A minibinder against ribosomal protein bS18

A phenylalanine in a loop near the end of the chain was the most distinctive residue of the site on this target, the bacterial small ribosomal subunit protein bS18. It lay beside a helix that offered an alanine and an isoleucine among several lysines and arginines. All structures and binding outcomes described here came from computation rather than measurement.

Target sequence: MNKKSGRDSGLAMPKRRKSDPLVAAKIEFVDYKDVNLLRKFLSESGKILPARITGTSRTNQRMITKAIKRARAIGLLPFSGNS

Starting binder, 92 residues: SMSKEERRRRVKALLRKVAHYLIQAAEAKSDKERRAALKKAQKYLDKLEGINVPEVRRLVAKRLKNFYRVYKDDADPIFLDFVQRQIEIFEQ

Predicted complex (target, then binder):
């Protein structure tokens, strides 16, 4: 929460580009059964959030997308809601 | 006779095996790998069909439809045809 740089104090969000959430959490392998992790990459309607929104790298975005699809196939995560 | 709780555990275990081999088949890079994975998935689907309880059949059909939906744009026609045939079986 309180990442400290000399420019930011307290609870203020850093002004720098968002860091990759998987890198920040030191996650090298995504378990497609880890629904709590995967939900962080879904909108409330169940759509996969774009990498620019989450700060996820291109490589990690592909891994997350694959894991979410596998989780949907086995019934652990919803498909996107009726549009 | 099998209790309802024992049946749920067995169904869960069988569906885990089906999912494992369907994922392997859907993402296979060769026909040999794909067909081998489908053969294994078939084994566990046959065991699920043998349970022959309507709620189990509906659950299996729903899971198979999820697989079709997830992989319809990317997977080989052999995989998609297999999944569609299994859906038809479990919806009977």
């Amino acid at each position: 929460m309180n990442k400290k740089s000399g420019r930011d104090s307290g609870l203020a969000m850093p002004k720098r580009r968002k860091s990759d959430p998987l890198v920040a959490a030191k996650i090298e392998f995504v378990d497609y059964k880890d629904v709590n992790l995967l939900r962080k990459f879904l909108s409330e309607s169940g759509k996969i959030l774009p990498a620019r929104i989450t700060g996820t790298s291109r490589t990690n975005q592909r891994m997350i997308t694959k894991a979410i699809k596998r989780a949907r196939a086995i019934g652990l995560l919803p498909f996107s809601g009726n549009s | 006779s099998m209790s309802k709780e024992e049946r749920r555990r067995r169904v869960k275990a069988l569906l885990r095996k089906v999912a494992h081999y369907l994922i392997q088949a859907a993402e296979a890079k060769s026909d040999k790998e794909r067909r081998a994975a489908l053969k294994k998935a078939q084994k566990y689907l046959d065991k699920l069909e043998g349970i022959n309880v309507p709620e189990v059949r509906r659950l299996v059909a729903k899971r198979l439809k999820n697989f079709y939906r997830v992989y319809k744009d990317d997977a080989d026609p052999i995989f998609l045809d297999f999944v569609q045939r299994q859906i038809e079986i479990f919806e009977q």

In the starting model, the binder used two helices. From helix 1, I23 lay against target Y32 and R70, and E27 formed salt bridges with target K66 and R70. From helix 3, R63 touched target I74 and hydrogen-bonded to its backbone, while N66 hydrogen-bonded to the backbone of target R72 and touched target A73 and F79. Binder F67 covered target A73 and I74, binder R69 rested on target F79, and binder V70 met target K69, R72, A73 and F79. A script chose the edits, all of them in the binder. Each variant was made from, and compared with, the best design so far, called the parent sequence.

1. R69->E had a loss as its predicted consequence for complex formation. This helix 3 position lay against target F79 with either arginine or glutamate, and binder E27 added a packing contact with target K66. The edit reversed a charge, but no listed interaction was broken, so the contacts did not explain the loss. The starting design remained the parent sequence.

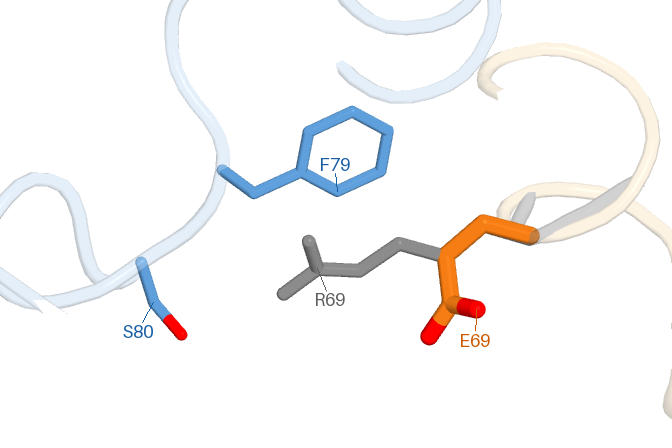
R69->E beside target F79 and S80, with the old side chain in gray, the new one in orange and target residues in blue. Dashes in these pictures mark polar contacts in a single prediction; a bond that most other predictions lack is treated as absent in the text.

2. The computed binding outcome for N66->R, against the parent sequence, was a loss. Arginine kept the asparagine's hydrogen bond to the backbone of target R72 and its contacts with target A73 and F79, and added a backbone hydrogen bond to target L77 and contact with target G75. Binder E27, however, traded its salt bridge with target K66 for simple packing. A larger side chain here may have disturbed the seating of the binder enough to outweigh the added contacts. The edit was dropped.

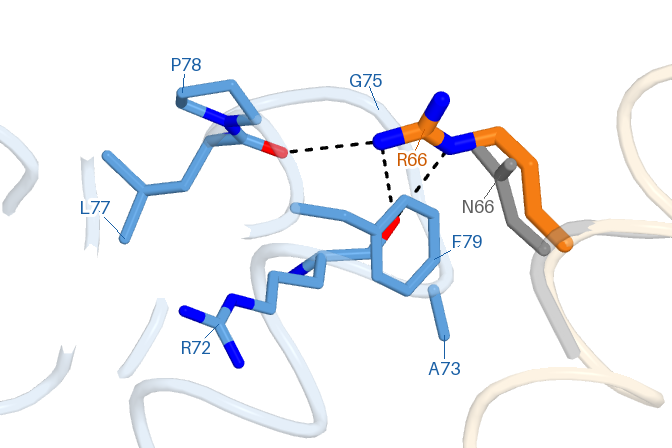
N66->R with target R72, A73, G75, L77, P78 and F79.

3. Variant R69->Y was predicted to be affinity-lowering. Tyrosine rested on target F79, as arginine had, while the salt bridge between binder E27 and target K66 disappeared. Two aromatic rings can pack well together, but any such benefit did not show here. The missing salt bridge may have contributed to the loss, and the parent sequence was unchanged.

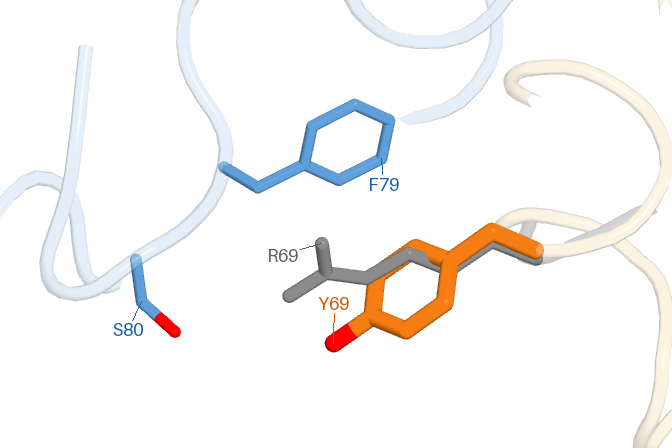
R69->Y next to target F79 and S80.

4. For F67->I, the modelled consequence was a large loss. The phenylalanine on helix 3 had covered target A73 and I74, a nonpolar patch on an otherwise basic helix, and with isoleucine the binder could not be placed reliably. Isoleucine is also hydrophobic, but it is shorter and branches next to the backbone, which suggested that the reach and flat face of the ring mattered. F67 was retained.

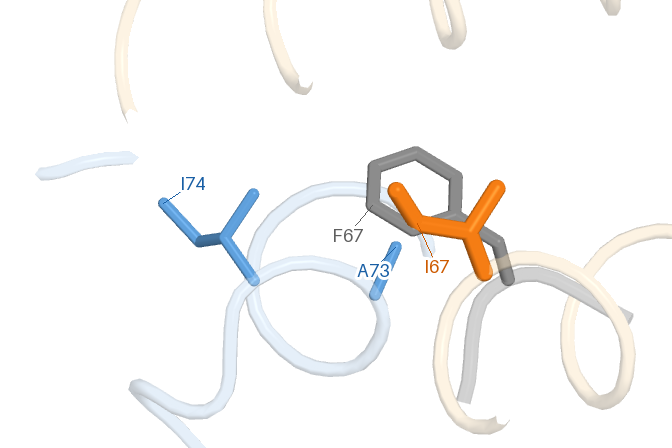
F67->I with target A73 and I74.

5. Against the parent sequence, R63->K came out as a large predicted loss. Arginine had lain against target I74 and hydrogen-bonded to its backbone, whereas the lysine variant gave no trustworthy model of the complex. Since both residues are positive, charge alone was evidently not enough. Arginine's longer reach and planar guanidinium group probably suited this end of the target helix better. The edit was discarded.

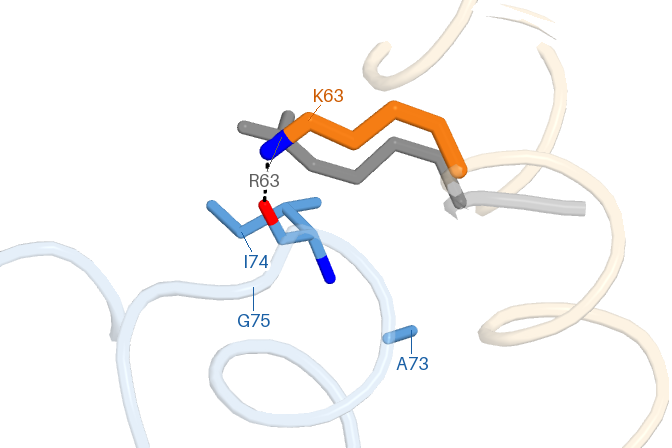
R63->K near target A73, I74 and G75.

6. Variant F67->A was computed to be strongly affinity-lowering. The edit cut the ring that had covered target A73 and I74 back to a methyl group, and no dependable binding arrangement emerged. Together with the isoleucine result, this implied that the patch needed a large nonpolar side chain over it. The parent sequence stayed as it was.

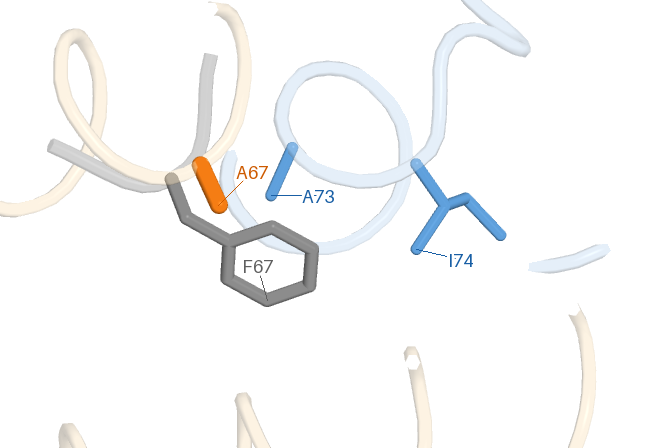
F67->A facing target A73 and I74.

7. Y71->H brought a large loss in predicted complex formation. The tyrosine, on helix 3, had only grazed target R70, yet the histidine variant could not be positioned with any certainty. So faint a contact did not account for the result. The larger ring may have helped support the binder's own structure, though the contacts could not show this. Y71 was kept.

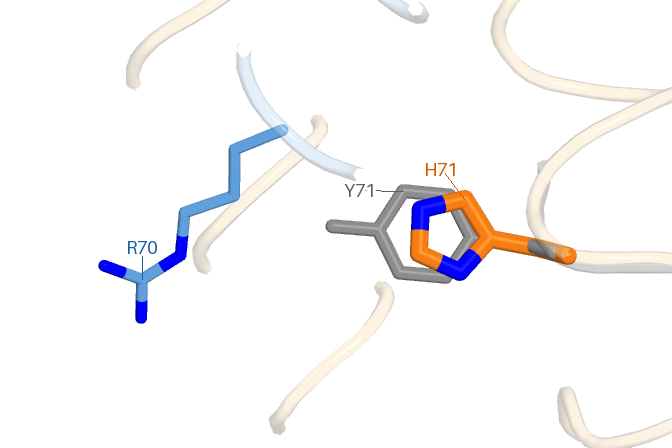
Y71->H near target R70.

8. The predicted binding outcome for V70->A, relative to the parent sequence, was a gain. Valine on helix 3 had touched target K69, R72, A73 and F79; alanine touched only A73 and F79, and binder E27 gained packing against target K66. A smaller side chain plausibly let the two helices settle together more comfortably, and alanine also favors helical structure more than valine does. This variant became the parent sequence.

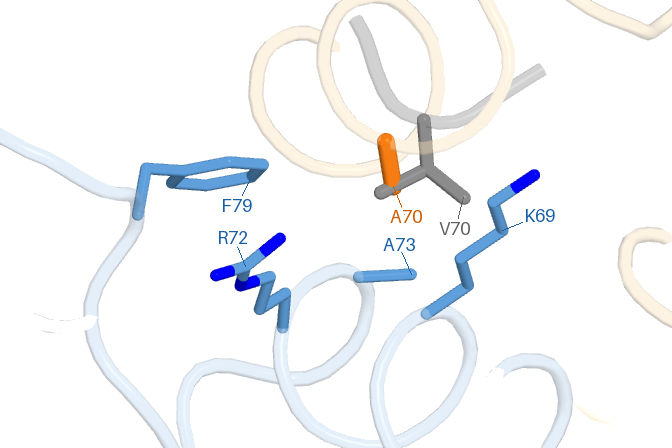
V70->A among target K69, R72, A73 and F79.

9. Variant A19->S was modelled as affinity-enhancing. This helix 1 position only brushed target I74, both before and after the edit. Serine added a hydroxyl group, but no new hydrogen bond to the target appeared, and the contacts left the gain unexplained. S19 was carried forward alongside A70.

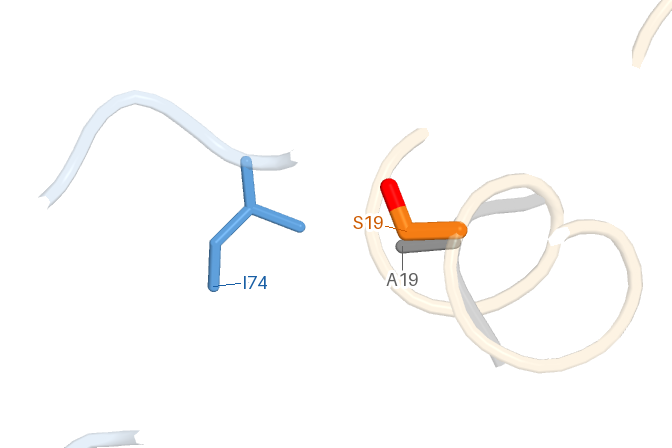
A19->S near target I74.

10. For I23->F, the computed effect on complex formation was a gain. Isoleucine on helix 1 had lain against target Y32 and R70, and phenylalanine kept both contacts while also reaching target I74. An aromatic ring is a good partner for a tyrosine and for the flat end of an arginine, and the added nonpolar coverage of I74 likely helped. The parent sequence now carried S19, F23 and A70.

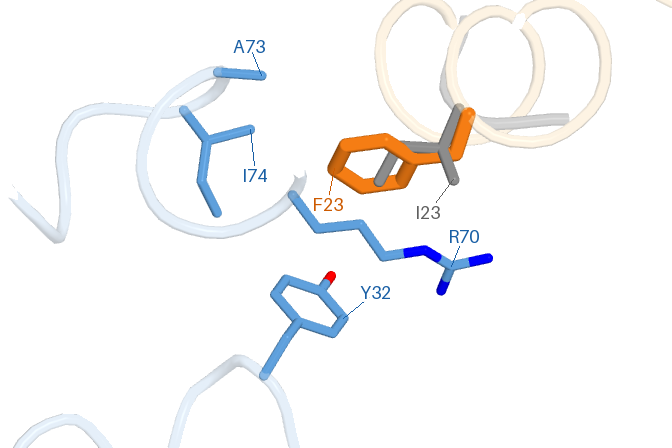
I23->F with target Y32, R70, A73 and I74.

11. Compared with this parent sequence, F67->I was a predicted loss. Isoleucine held on to target A73 but no longer reached target I74. Binder F23 picked up contact with target A73, while binder N66 lost contact with target F79. The penalty was milder than for the same edit in variant 4, perhaps because the edits adopted since then steadied the interface, but the shorter side chain still covered less of the patch. F67 stayed.

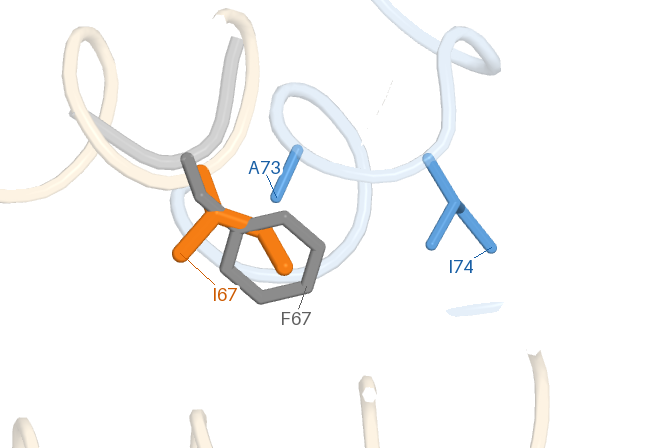
F67->I in the updated binder, with target A73 and I74.

12. Variant F23->E was predicted to be strongly affinity-lowering. The ring had spanned target Y32, R70 and I74, and with glutamate no convincing complex was modelled. An acid might seem a natural partner for target R70, but binder E27 already supplied one. The result suggested that position 23 needed nonpolar bulk, which both isoleucine and phenylalanine had provided. The edit was not kept.

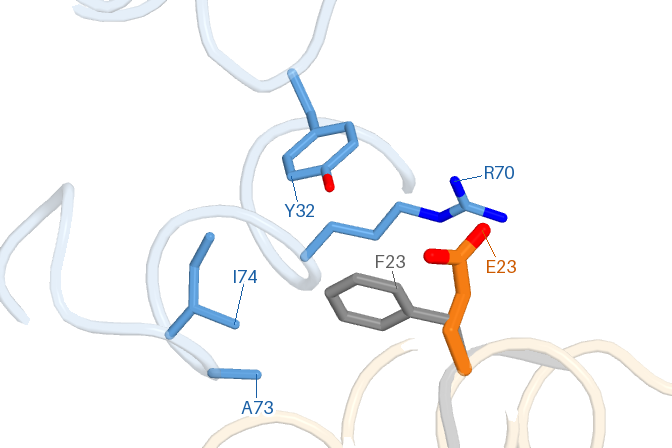
F23->E, laid onto the earlier design's pose, with target Y32, R70, A73 and I74.

13. The modelled consequence of A70->I was a large loss. Alanine had touched target A73 and F79, and isoleucine added target K69 and R72, the same set that valine had met. Binder F23 gained contact with target A73, and binder N66 hydrogen-bonded to the backbone of that residue. However, binder F67 came away from target I74, and binder Y71 lost the contact it had by then formed with target K69. With alanine favored over both branched residues, bulk here seemed to wedge neighboring side chains off the target. A70 was retained.

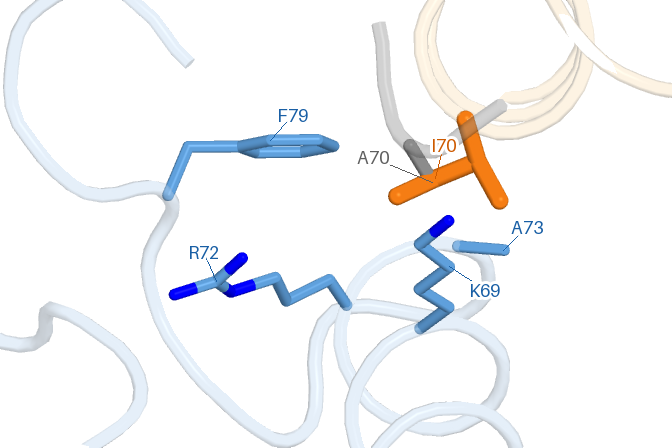
A70->I among target K69, R72, A73 and F79.

14. The computed binding outcome for K62->G, against the parent sequence, was a wash. Neither residue at this helix 3 position made lasting contact with the target, which was consistent with the lack of effect. Glycine tends to destabilize helices, but no clear cost appeared in this comparison. The parent sequence kept K62.

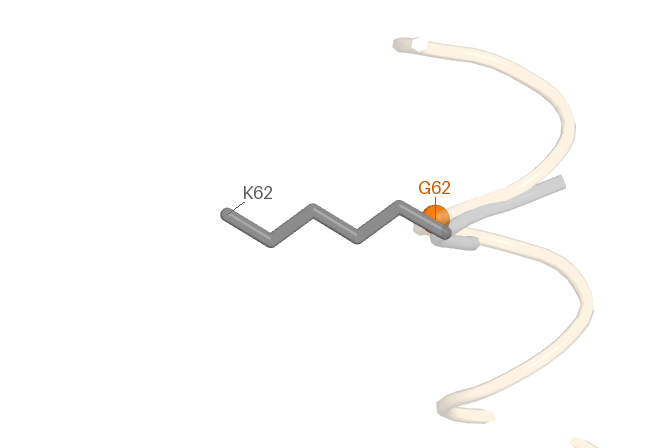
K62->G, with no target residue close enough to be drawn.

15. Variant Y71->Q was modelled as strongly affinity-lowering. Tyrosine had rested against target K69, whereas glutamine scarcely reached it, and binder F67 lost its contact with target I74. A broad ring can lie along the hydrocarbon stem of a lysine and may also have braced this part of the binder. Since histidine had fared badly too, a smaller polar side chain appeared insufficient, even an aromatic one. The edit was dropped.

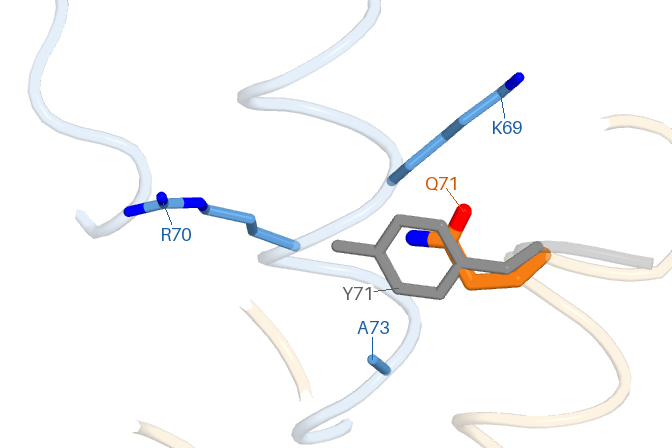
Y71->Q with target K69, R70 and A73.

16. N66->F led to a large loss in predicted complex formation. In the parent sequence, asparagine lay against target A73 and F79, and the phenylalanine variant had no reliable placement. Both larger replacements, arginine and phenylalanine, had now fared worse than asparagine. This pointed to limited room where the target helix turned into its loop, with a rigid ring perhaps harder to fit than a flexible chain. N66 stayed.

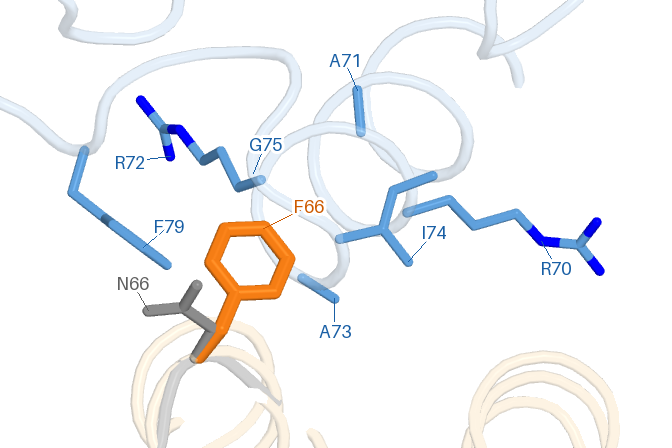
N66->F, laid onto the earlier design's pose, with target R70, A71, R72, A73, I74, G75 and F79.

17. Relative to the parent sequence, R69->E made no clear difference to predicted binding. Glutamate rested on target F79 just as arginine did. The same edit had been a loss in variant 1, so its effect seemed to depend on the rest of the binder, although the contacts did not reveal how. R69 was retained.

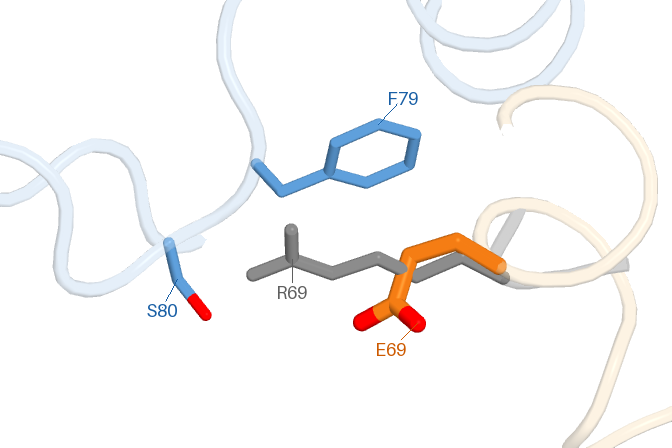
R69->E in the updated binder, beside target F79 and S80.

The best design overall was variant 10, which combined A19->S/I23->F/V70->A. Its predicted binding was far better than that of the starting design, and its interface was modelled with confidence.

Final binder sequence: SMSKEERRRRVKALLRKVSHYLFQAAEAKSDKERRAALKKAQKYLDKLEGINVPEVRRLVAKRLKNFYRAYKDDADPIFLDFVQRQIEIFEQ

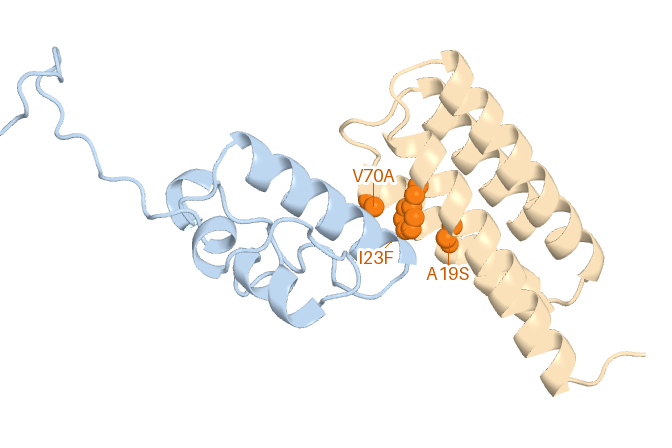
The whole final complex, with the target in pale blue, the binder in pale orange and the side chains that differ from the start as orange spheres.

The predictions favored a binder that covered the nonpolar patch at target A73 and I74 and paired with the basic residues around it. Two binder phenylalanines supplied much of the cover: F23 across target Y32, R70 and I74, and F67 over target A73 and I74. Facing target A73 and F79, the preference was for modest size, with alanine at binder position 70 and asparagine at 66. Arginine was preferred to lysine at binder position 63, against target I74, and tyrosine was preferred at 71, against target K69. At the edges, binder E27 formed salt bridges with target K66 and R70, and binder D74, in a loop, formed one with target K69, though neither acid was tested by an edit. Serine was favored at binder position 19 for no evident reason, neither replacement improved on arginine at 69, and position 62 tolerated glycine.

The computed results argued against an acid at binder position 23, smaller side chains at 67 or 71, and added bulk at 66 or 70. At those last two positions, reaching more target residues did not bring better predicted binding, and close fit appeared to matter more.